# Reading a nanobody's interface with a DUF6922 protein

The starting design is a 118-residue nanobody lying against a mostly helical face of a DUF6922 domain-containing protein from delta proteobacterium NaphS2.

Target: MSKRVDVKSIFEPALFWDAQDIDPKRHSQYIIARVLDYGDEKDLRRLREMYSDSHLLEVVQNRRGLLPMTRRFWTLYFGVSSKESR

Starting nanobody: EVQLQESGGGLVQAGGSLRLSCAASGSNFRFYGAGWYRQAPGKQREVVAVILHNGLTAYVDSVKGRFTISRDNAKNTVYLQMNSLKPEDTAVYYCNVLLLGDGWTEEWGKGTLVTVSS

Co-folded model of the target and the binder:
Amino acid sequence: MSKRVDVKSIFEPALFWDAQDIDPKRHSQYIIARVLDYGDEKDLRRLREMYSDSHLLEVVQNRRGLLPMTRRFWTLYFGVSSKESR
Amino acid sequence: EVQLQESGGGLVQAGGSLRLSCAASGSNFRFYGAGWYRQAPGKQREVVAVILHNGLTAYVDSVKGRFTISRDNAKNTVYLQMNSLKPEDTAVYYCNVLLLGDGWTEEWGKGTLVTVSS
């Protein structure tokens, strides 16, 4: 079995300035939020290879602390109504 | 403080084109993103297009393929190129920017009227 994947080797390491030993399964919401707020196109492409669009959208709709424009942008990008997120 | 000035609105026939501009002036802040919103008479304000600092863009479905949002970093100006205009595009168009600094600041323009005649 391969060793654990180092998230900072997949994405721009500066995205995760405040964390060590990030686990892609346990910390998926944190990783998704950081890439959606600050990631570039390469980071986003890698993110979508790791997580389903429905998982990304769940974070967009429900996570607190996203930058104000992040939720607006990704809601448009995925083409969804905000009424299903409370 | 950052001030936004929209321009480029006006009257145009259906099928025509307009280019809206939103020029930012004032204090130096780090640009995060910008958007165009519109409000037709008797309707709620809706998001039309958003551009982020990383170059990604997103559009409401009704304008996809017709409108293009872009930014000129040297001029601190955000544009909305509107092609193939329809009467239902008639609205007051507002720009909005989010800037990073000591936290973040969100600024809104005063609006520019676009009227599309049949």

Numbering runs sequentially along each chain, not by an antibody scheme. Every structure and binding outcome here is computed, not measured.

The binder's CDR2 residues V50, L52, L56 and A58 cover a hydrophobic patch around target F73. Y32 in CDR1, with L98 and W104 in CDR3, meets the target's L67–M69 stretch. Binder Y37, N96 and E106 make polar contacts with target R72. Each trial is compared with the parent sequence, the best design so far.

## Y32M+Y59D+E106W

Is this variant predicted to strengthen or weaken binding?

Prediction: Weaken it greatly, leaving no reliable pose. Methionine cannot repeat Y32's hydrogen bonds to target D37 and T70, and tryptophan cannot form E106's salt bridge to target R72. Binder Y59 only grazes the target.

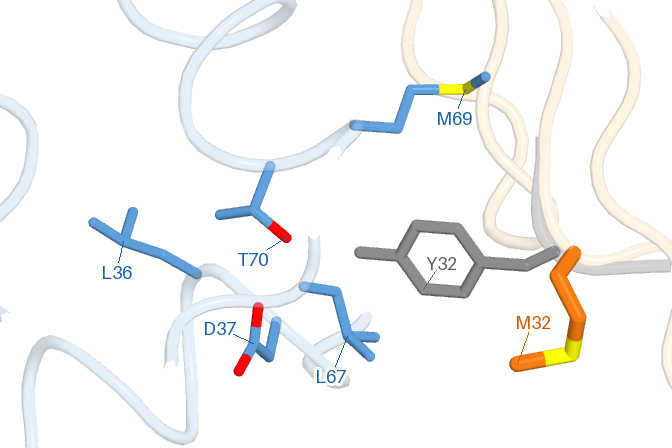
Y32M, laid onto the parent's pose near target D37, M69 and T70, with the old side chain gray, the new orange and target residues blue. Each close-up shows one of several predicted models, with close polar atoms joined by dashes; the text counts only contacts that most of the models share.

## L52I+A58P

Does this variant bind more tightly or more loosely than the parent sequence?

Prediction: Neither; about as well. I52 still meets target M69 and F73, and P58 still meets target F73, L76 and Y77. Both remain nonpolar, which probably preserves the fit.

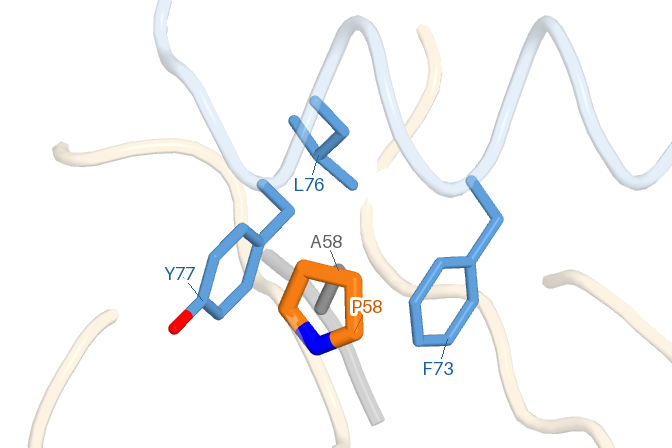
A58P beside target F73, L76 and Y77.

## G35Y+L56V+L98W

After these substitutions, how well does the nanobody bind?

Prediction: Probably far less well, with no dependable placement. Large rings at 35 and 98 may crowd target M69, while valine shortens position 56's reach toward target F73 and W74.

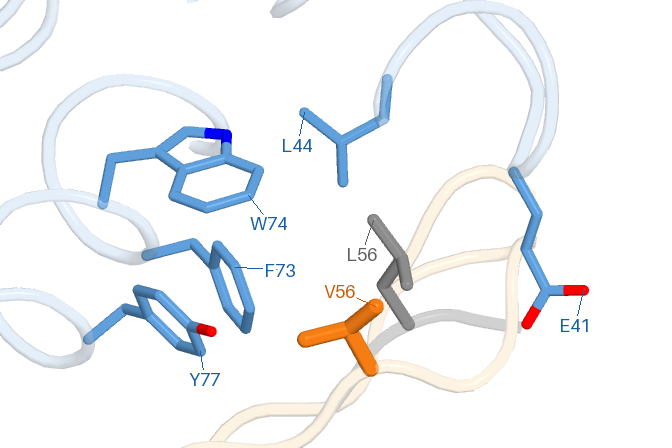
L56V near target E41, F73 and W74.

## N96T+L98Q+E106R

Would this set tighten or loosen the grip?

Prediction: Loosen it. T96 loses the hydrogen bond to target R72, and R106 replaces a salt bridge with a nearby like charge. Q98's new hydrogen bond to the target's M69 backbone apparently cannot compensate.

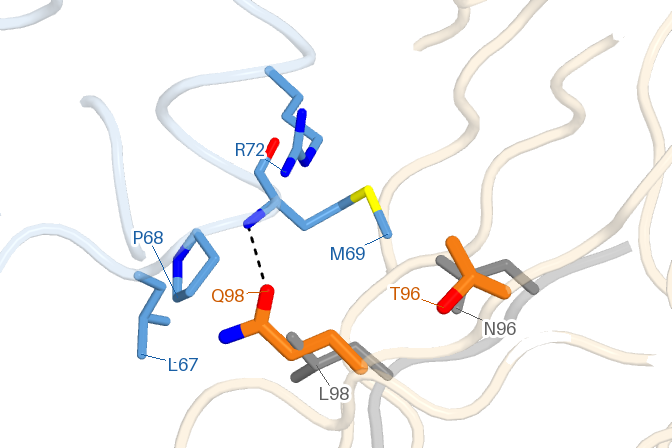
L98Q and N96T near target P68, M69 and R72.

## G33L+T57V

Will the target be bound less tightly?

Prediction: Yes, much less, and the pose becomes uncertain. Binder G33 and T57 only brush target M69 and F73, respectively, so lost contacts explain little. Leucine may fit poorly in glycine's place.

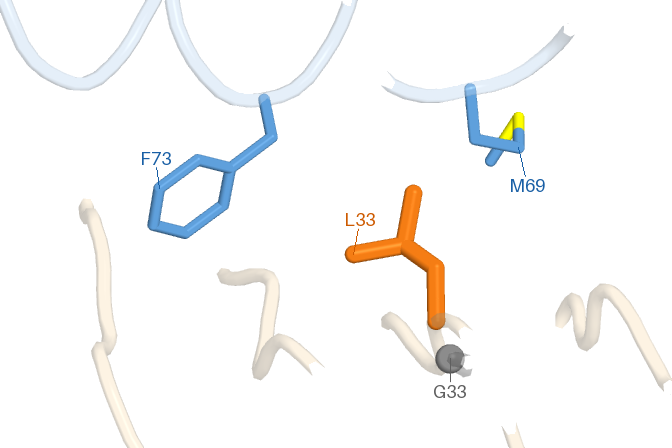
G33L near target M69 and F73.

## V50W+N96D

Should this count as a gain-of-binding variant?

Prediction: No, it loses binding. W50, though larger, loses contact with target L76. D96 might seem a natural partner for target R72, but it forms no salt bridge and forfeits asparagine's hydrogen bond.

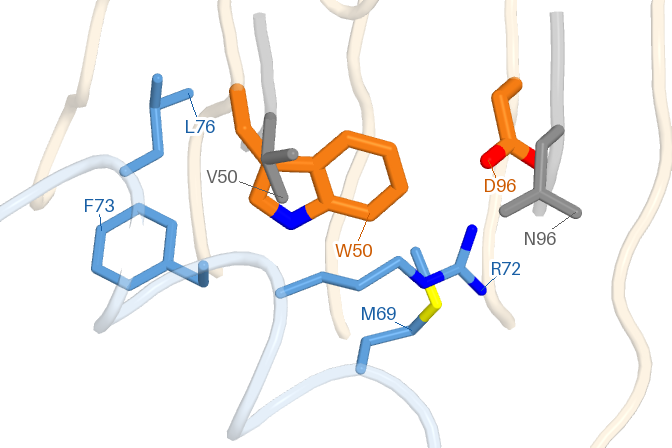
V50W and N96D near target M69, R72, F73 and L76.

## L52I+L56V+L98Y

Is binding predicted to strengthen or weaken?

Prediction: Weaken sharply, without a trustworthy pose. L52I is tolerated alongside A58P, so suspicion falls on the shorter V56 or on Y98's bulk beside target P68 and M69.

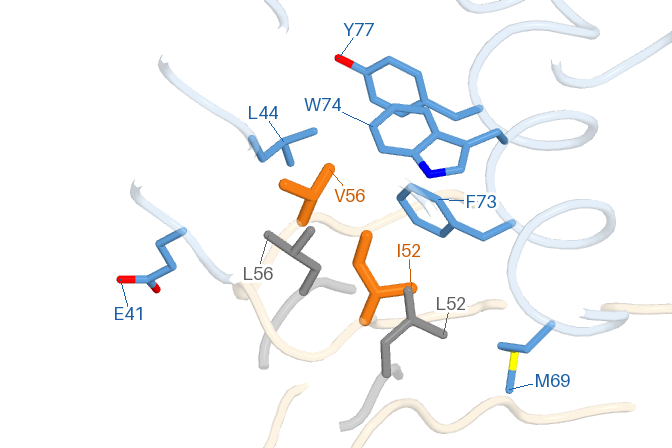
L56V and L52I near target M69, F73 and W74.

## G35P+L52P

Is the target held more tightly or more loosely?

Prediction: More loosely. P35 gains contact with target M69, but P52 loses it, and binder Y32 lets go of target D37 and L67. The prolines may distort the backbone supporting these contacts.

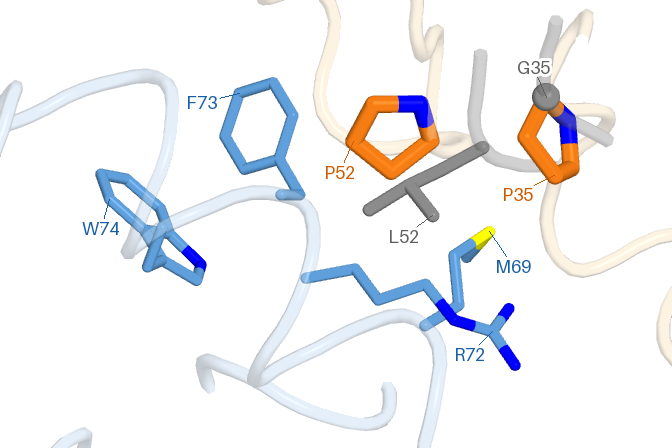
L52P and G35P near target M69 and F73.

## G33W+A34K+V50T

How well does this version bind?

Prediction: Probably far worse; no convincing complex emerges. Bulk and charge replace small CDR1 residues near target M69, and T50 brings a hydroxyl to the greasy patch at target F73 and L76. Any of these could be responsible.

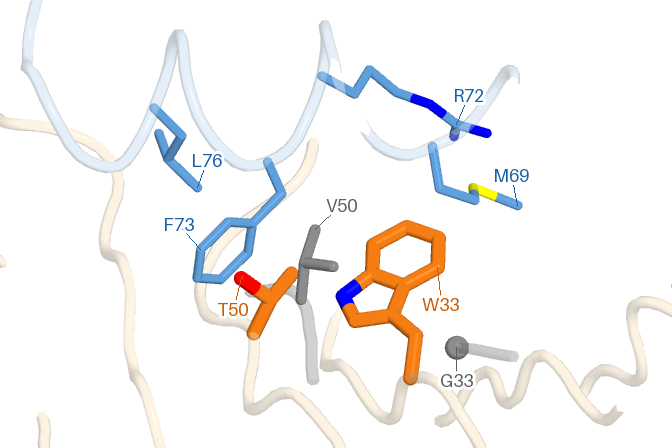
V50T and G33W near target M69, F73 and L76.

## L56N+A58N+L98Y

Would these substitutions tighten or loosen the grip?

Prediction: Loosen it greatly, leaving the pose unresolved. Polar amides at 56 and 58 likely suit the target's F73, W74 and L76 poorly, and position 98 again carries a large ring.

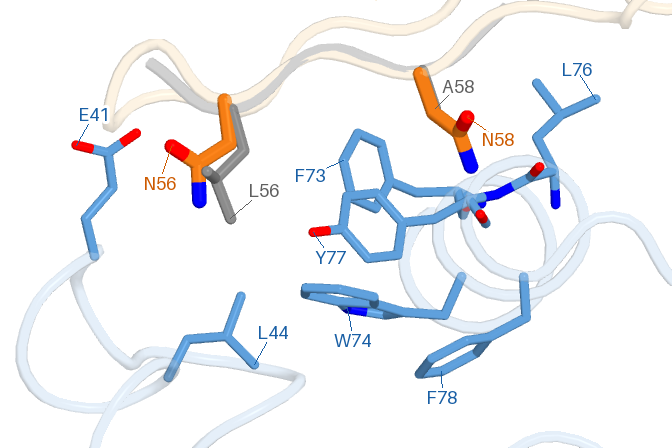
A58N and L56N, laid onto the parent's pose near target F73, W74, L76 and Y77.

## N96W+W104Y

Will binding be less tight afterward?

Prediction: Yes, far less, with no secure placement. W96 puts a bulky ring where asparagine hydrogen-bonds to target R72. Y104 shrinks the ring that covers target L67 and P68. This trial cannot separate their effects.

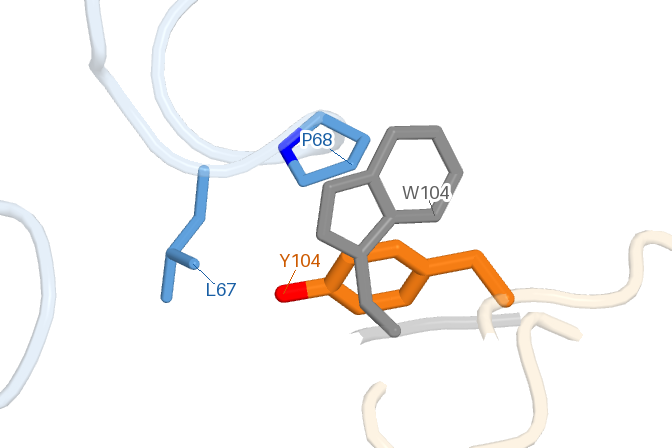
W104Y beside target L67 and P68.

## V50L+N54S+L56F

Is this a gain-of-binding variant?

Prediction: Yes, it gains binding. L50 adds target R72 to valine's contacts, and F56 extends to target L44 and Y77. S54 trades a hydrogen bond to the target's G39 backbone for contact with target D40. Fuller hydrophobic coverage plausibly explains the gain, and this becomes the parent sequence.

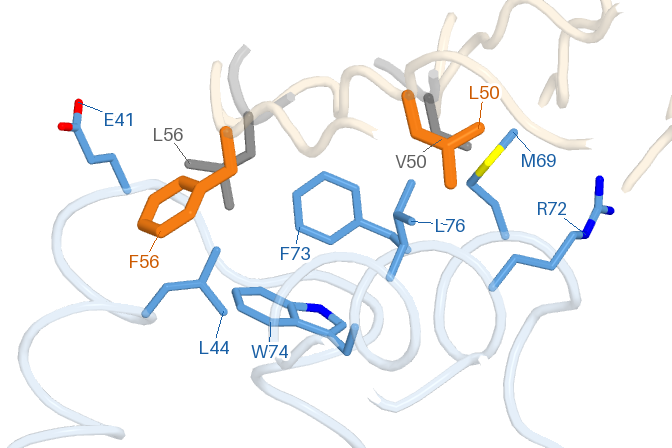
L56F and V50L near target L44, R72, F73 and W74.

## G33R+L98Q

Is this pair predicted to strengthen or weaken binding?

Prediction: Weaken it. R33 hydrogen-bonds to target T70 and the backbone of target L36 and D37, but binder Y32 loses its nonpolar contacts there and Q98 slips off target P68. New hydrogen bonds apparently do not repay the lost packing.

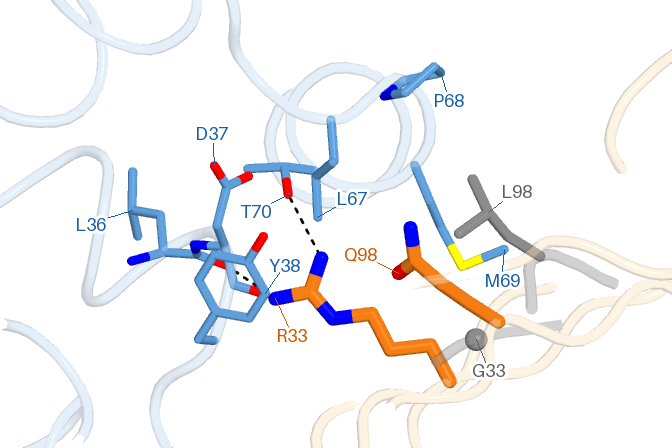
G33R and L98Q near target D37, P68, M69 and T70.

## Y32W+L52G

Does this bind more tightly or more loosely than the parent sequence?

Prediction: More loosely. W32 keeps much of tyrosine's footprint, though not its hydrogen bonds to target L36 and T70. Glycine removes the side chain resting against target F73 and W74, perhaps the greater cost.

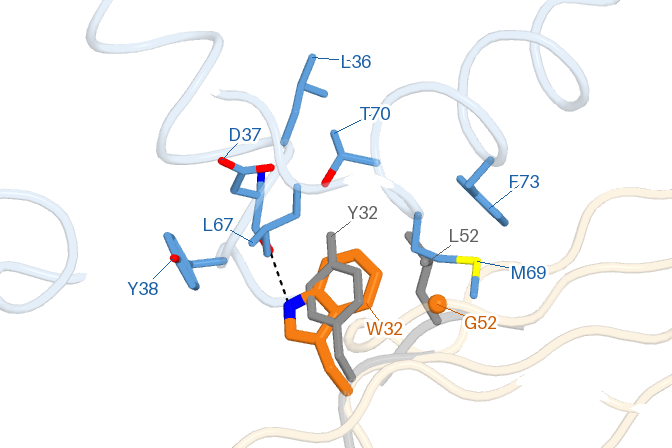
Y32W and L52G near target D37, M69, T70 and F73.

## Y32T+T57I+Y59V

After these substitutions, how good is binding?

Prediction: Probably about the same, and the parent sequence stays. I57 and V59 remain peripheral, while T32 makes no lasting contact. This suggests that binder Y32's hydrogen bonds to the target matter less than they appear to.

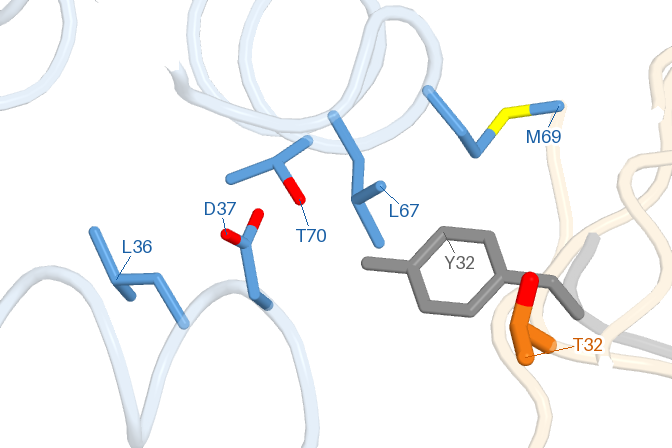
Y32T near target D37, L67, M69 and T70.

## L50V+L100T

Would this pair tighten or loosen the grip?

Prediction: Loosen it. V50 falls short of target R72 and L76, T100 leaves target L67, and binder F56 and W104 also lose contacts. The result fits a preference for leucine at 50 without isolating it.

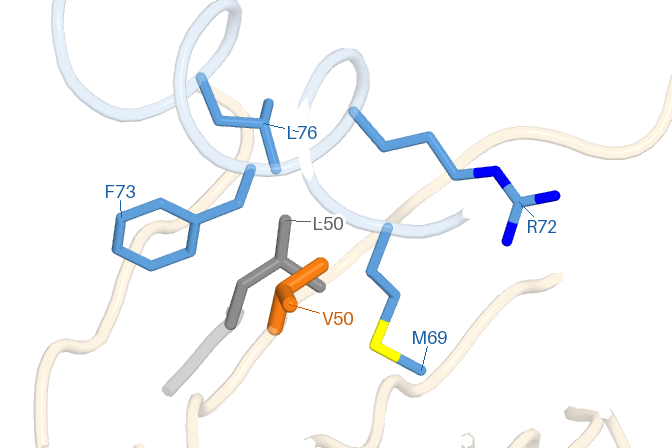
L50V near target M69, R72, F73 and L76.

## F56M+L98A

Will the target be held less tightly?

Prediction: No, more tightly, making this the parent sequence. Flexible M56 reaches the same target residues as phenylalanine. A98 gives up target P68 but keeps M69, which binder W104 now also touches. The smaller side chain may let its neighbor settle closer.

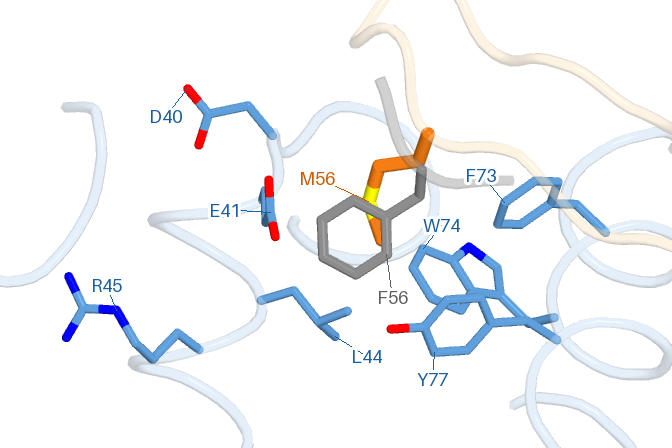
F56M near target E41, L44, F73, W74 and Y77.

## G33D+M56F+W104Y

Does this count as a gain-of-binding variant?

Prediction: Yes, it gains binding, and all three substitutions are kept. D33 rests against target M69, Y104 adds a hydrogen bond to that residue's backbone, and F56 retains methionine's contacts except target Y77. Binder H53 gains a hydrogen bond to the target's Y38 backbone, while binder Y32 withdraws from target D37 and L67. Credit cannot be divided, but Y104's acceptance here casts suspicion on N96W in the earlier pairing.

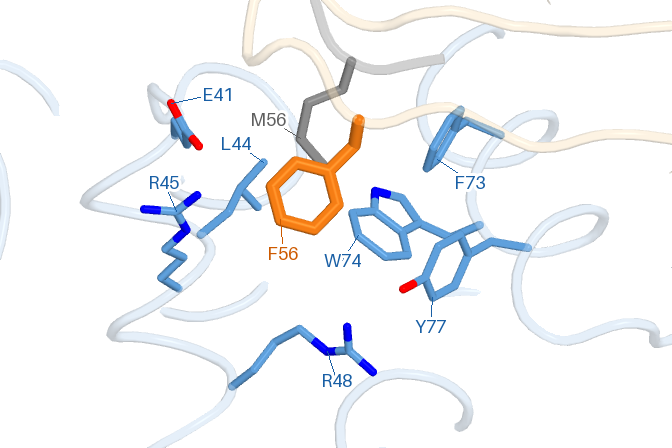
M56F near target E41, L44, F73 and W74.

## The best design

The best design carries G33D+V50L+N54S+L56F+L98A+W104Y. It is predicted to bind far better than the start, with a confidently modelled interface.

Final nanobody: EVQLQESGGGLVQAGGSLRLSCAASGSNFRFYDAGWYRQAPGKQREVVALILHSGFTAYVDSVKGRFTISRDNAKNTVYLQMNSLKPEDTAVYYCNVALLGDGYTEEWGKGTLVTVSS

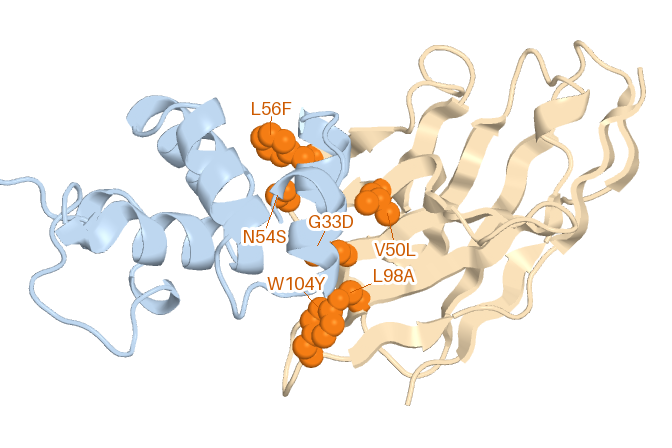
The final complex, target pale blue and binder pale orange, with side chains that differ from the start as orange spheres.

## What this target wants

The predictions favor nonpolar CDR2 side chains over target F73, W74 and L76: leucine at binder position 50, leucine or isoleucine at 52, phenylalanine or methionine at 56, and alanine or proline at 58. Around target L67–M69, they favor a small residue at binder 98 beside an aromatic at 104, with aspartate accepted at 33. Target R72 is best served by keeping binder Y37, N96 and E106, while Y32 appears replaceable.

Although no substitution is tested alone, the predictions argue against large side chains at binder 33 or 98, short or polar ones at 56, glycine or proline at 52, and positive charge facing target R72.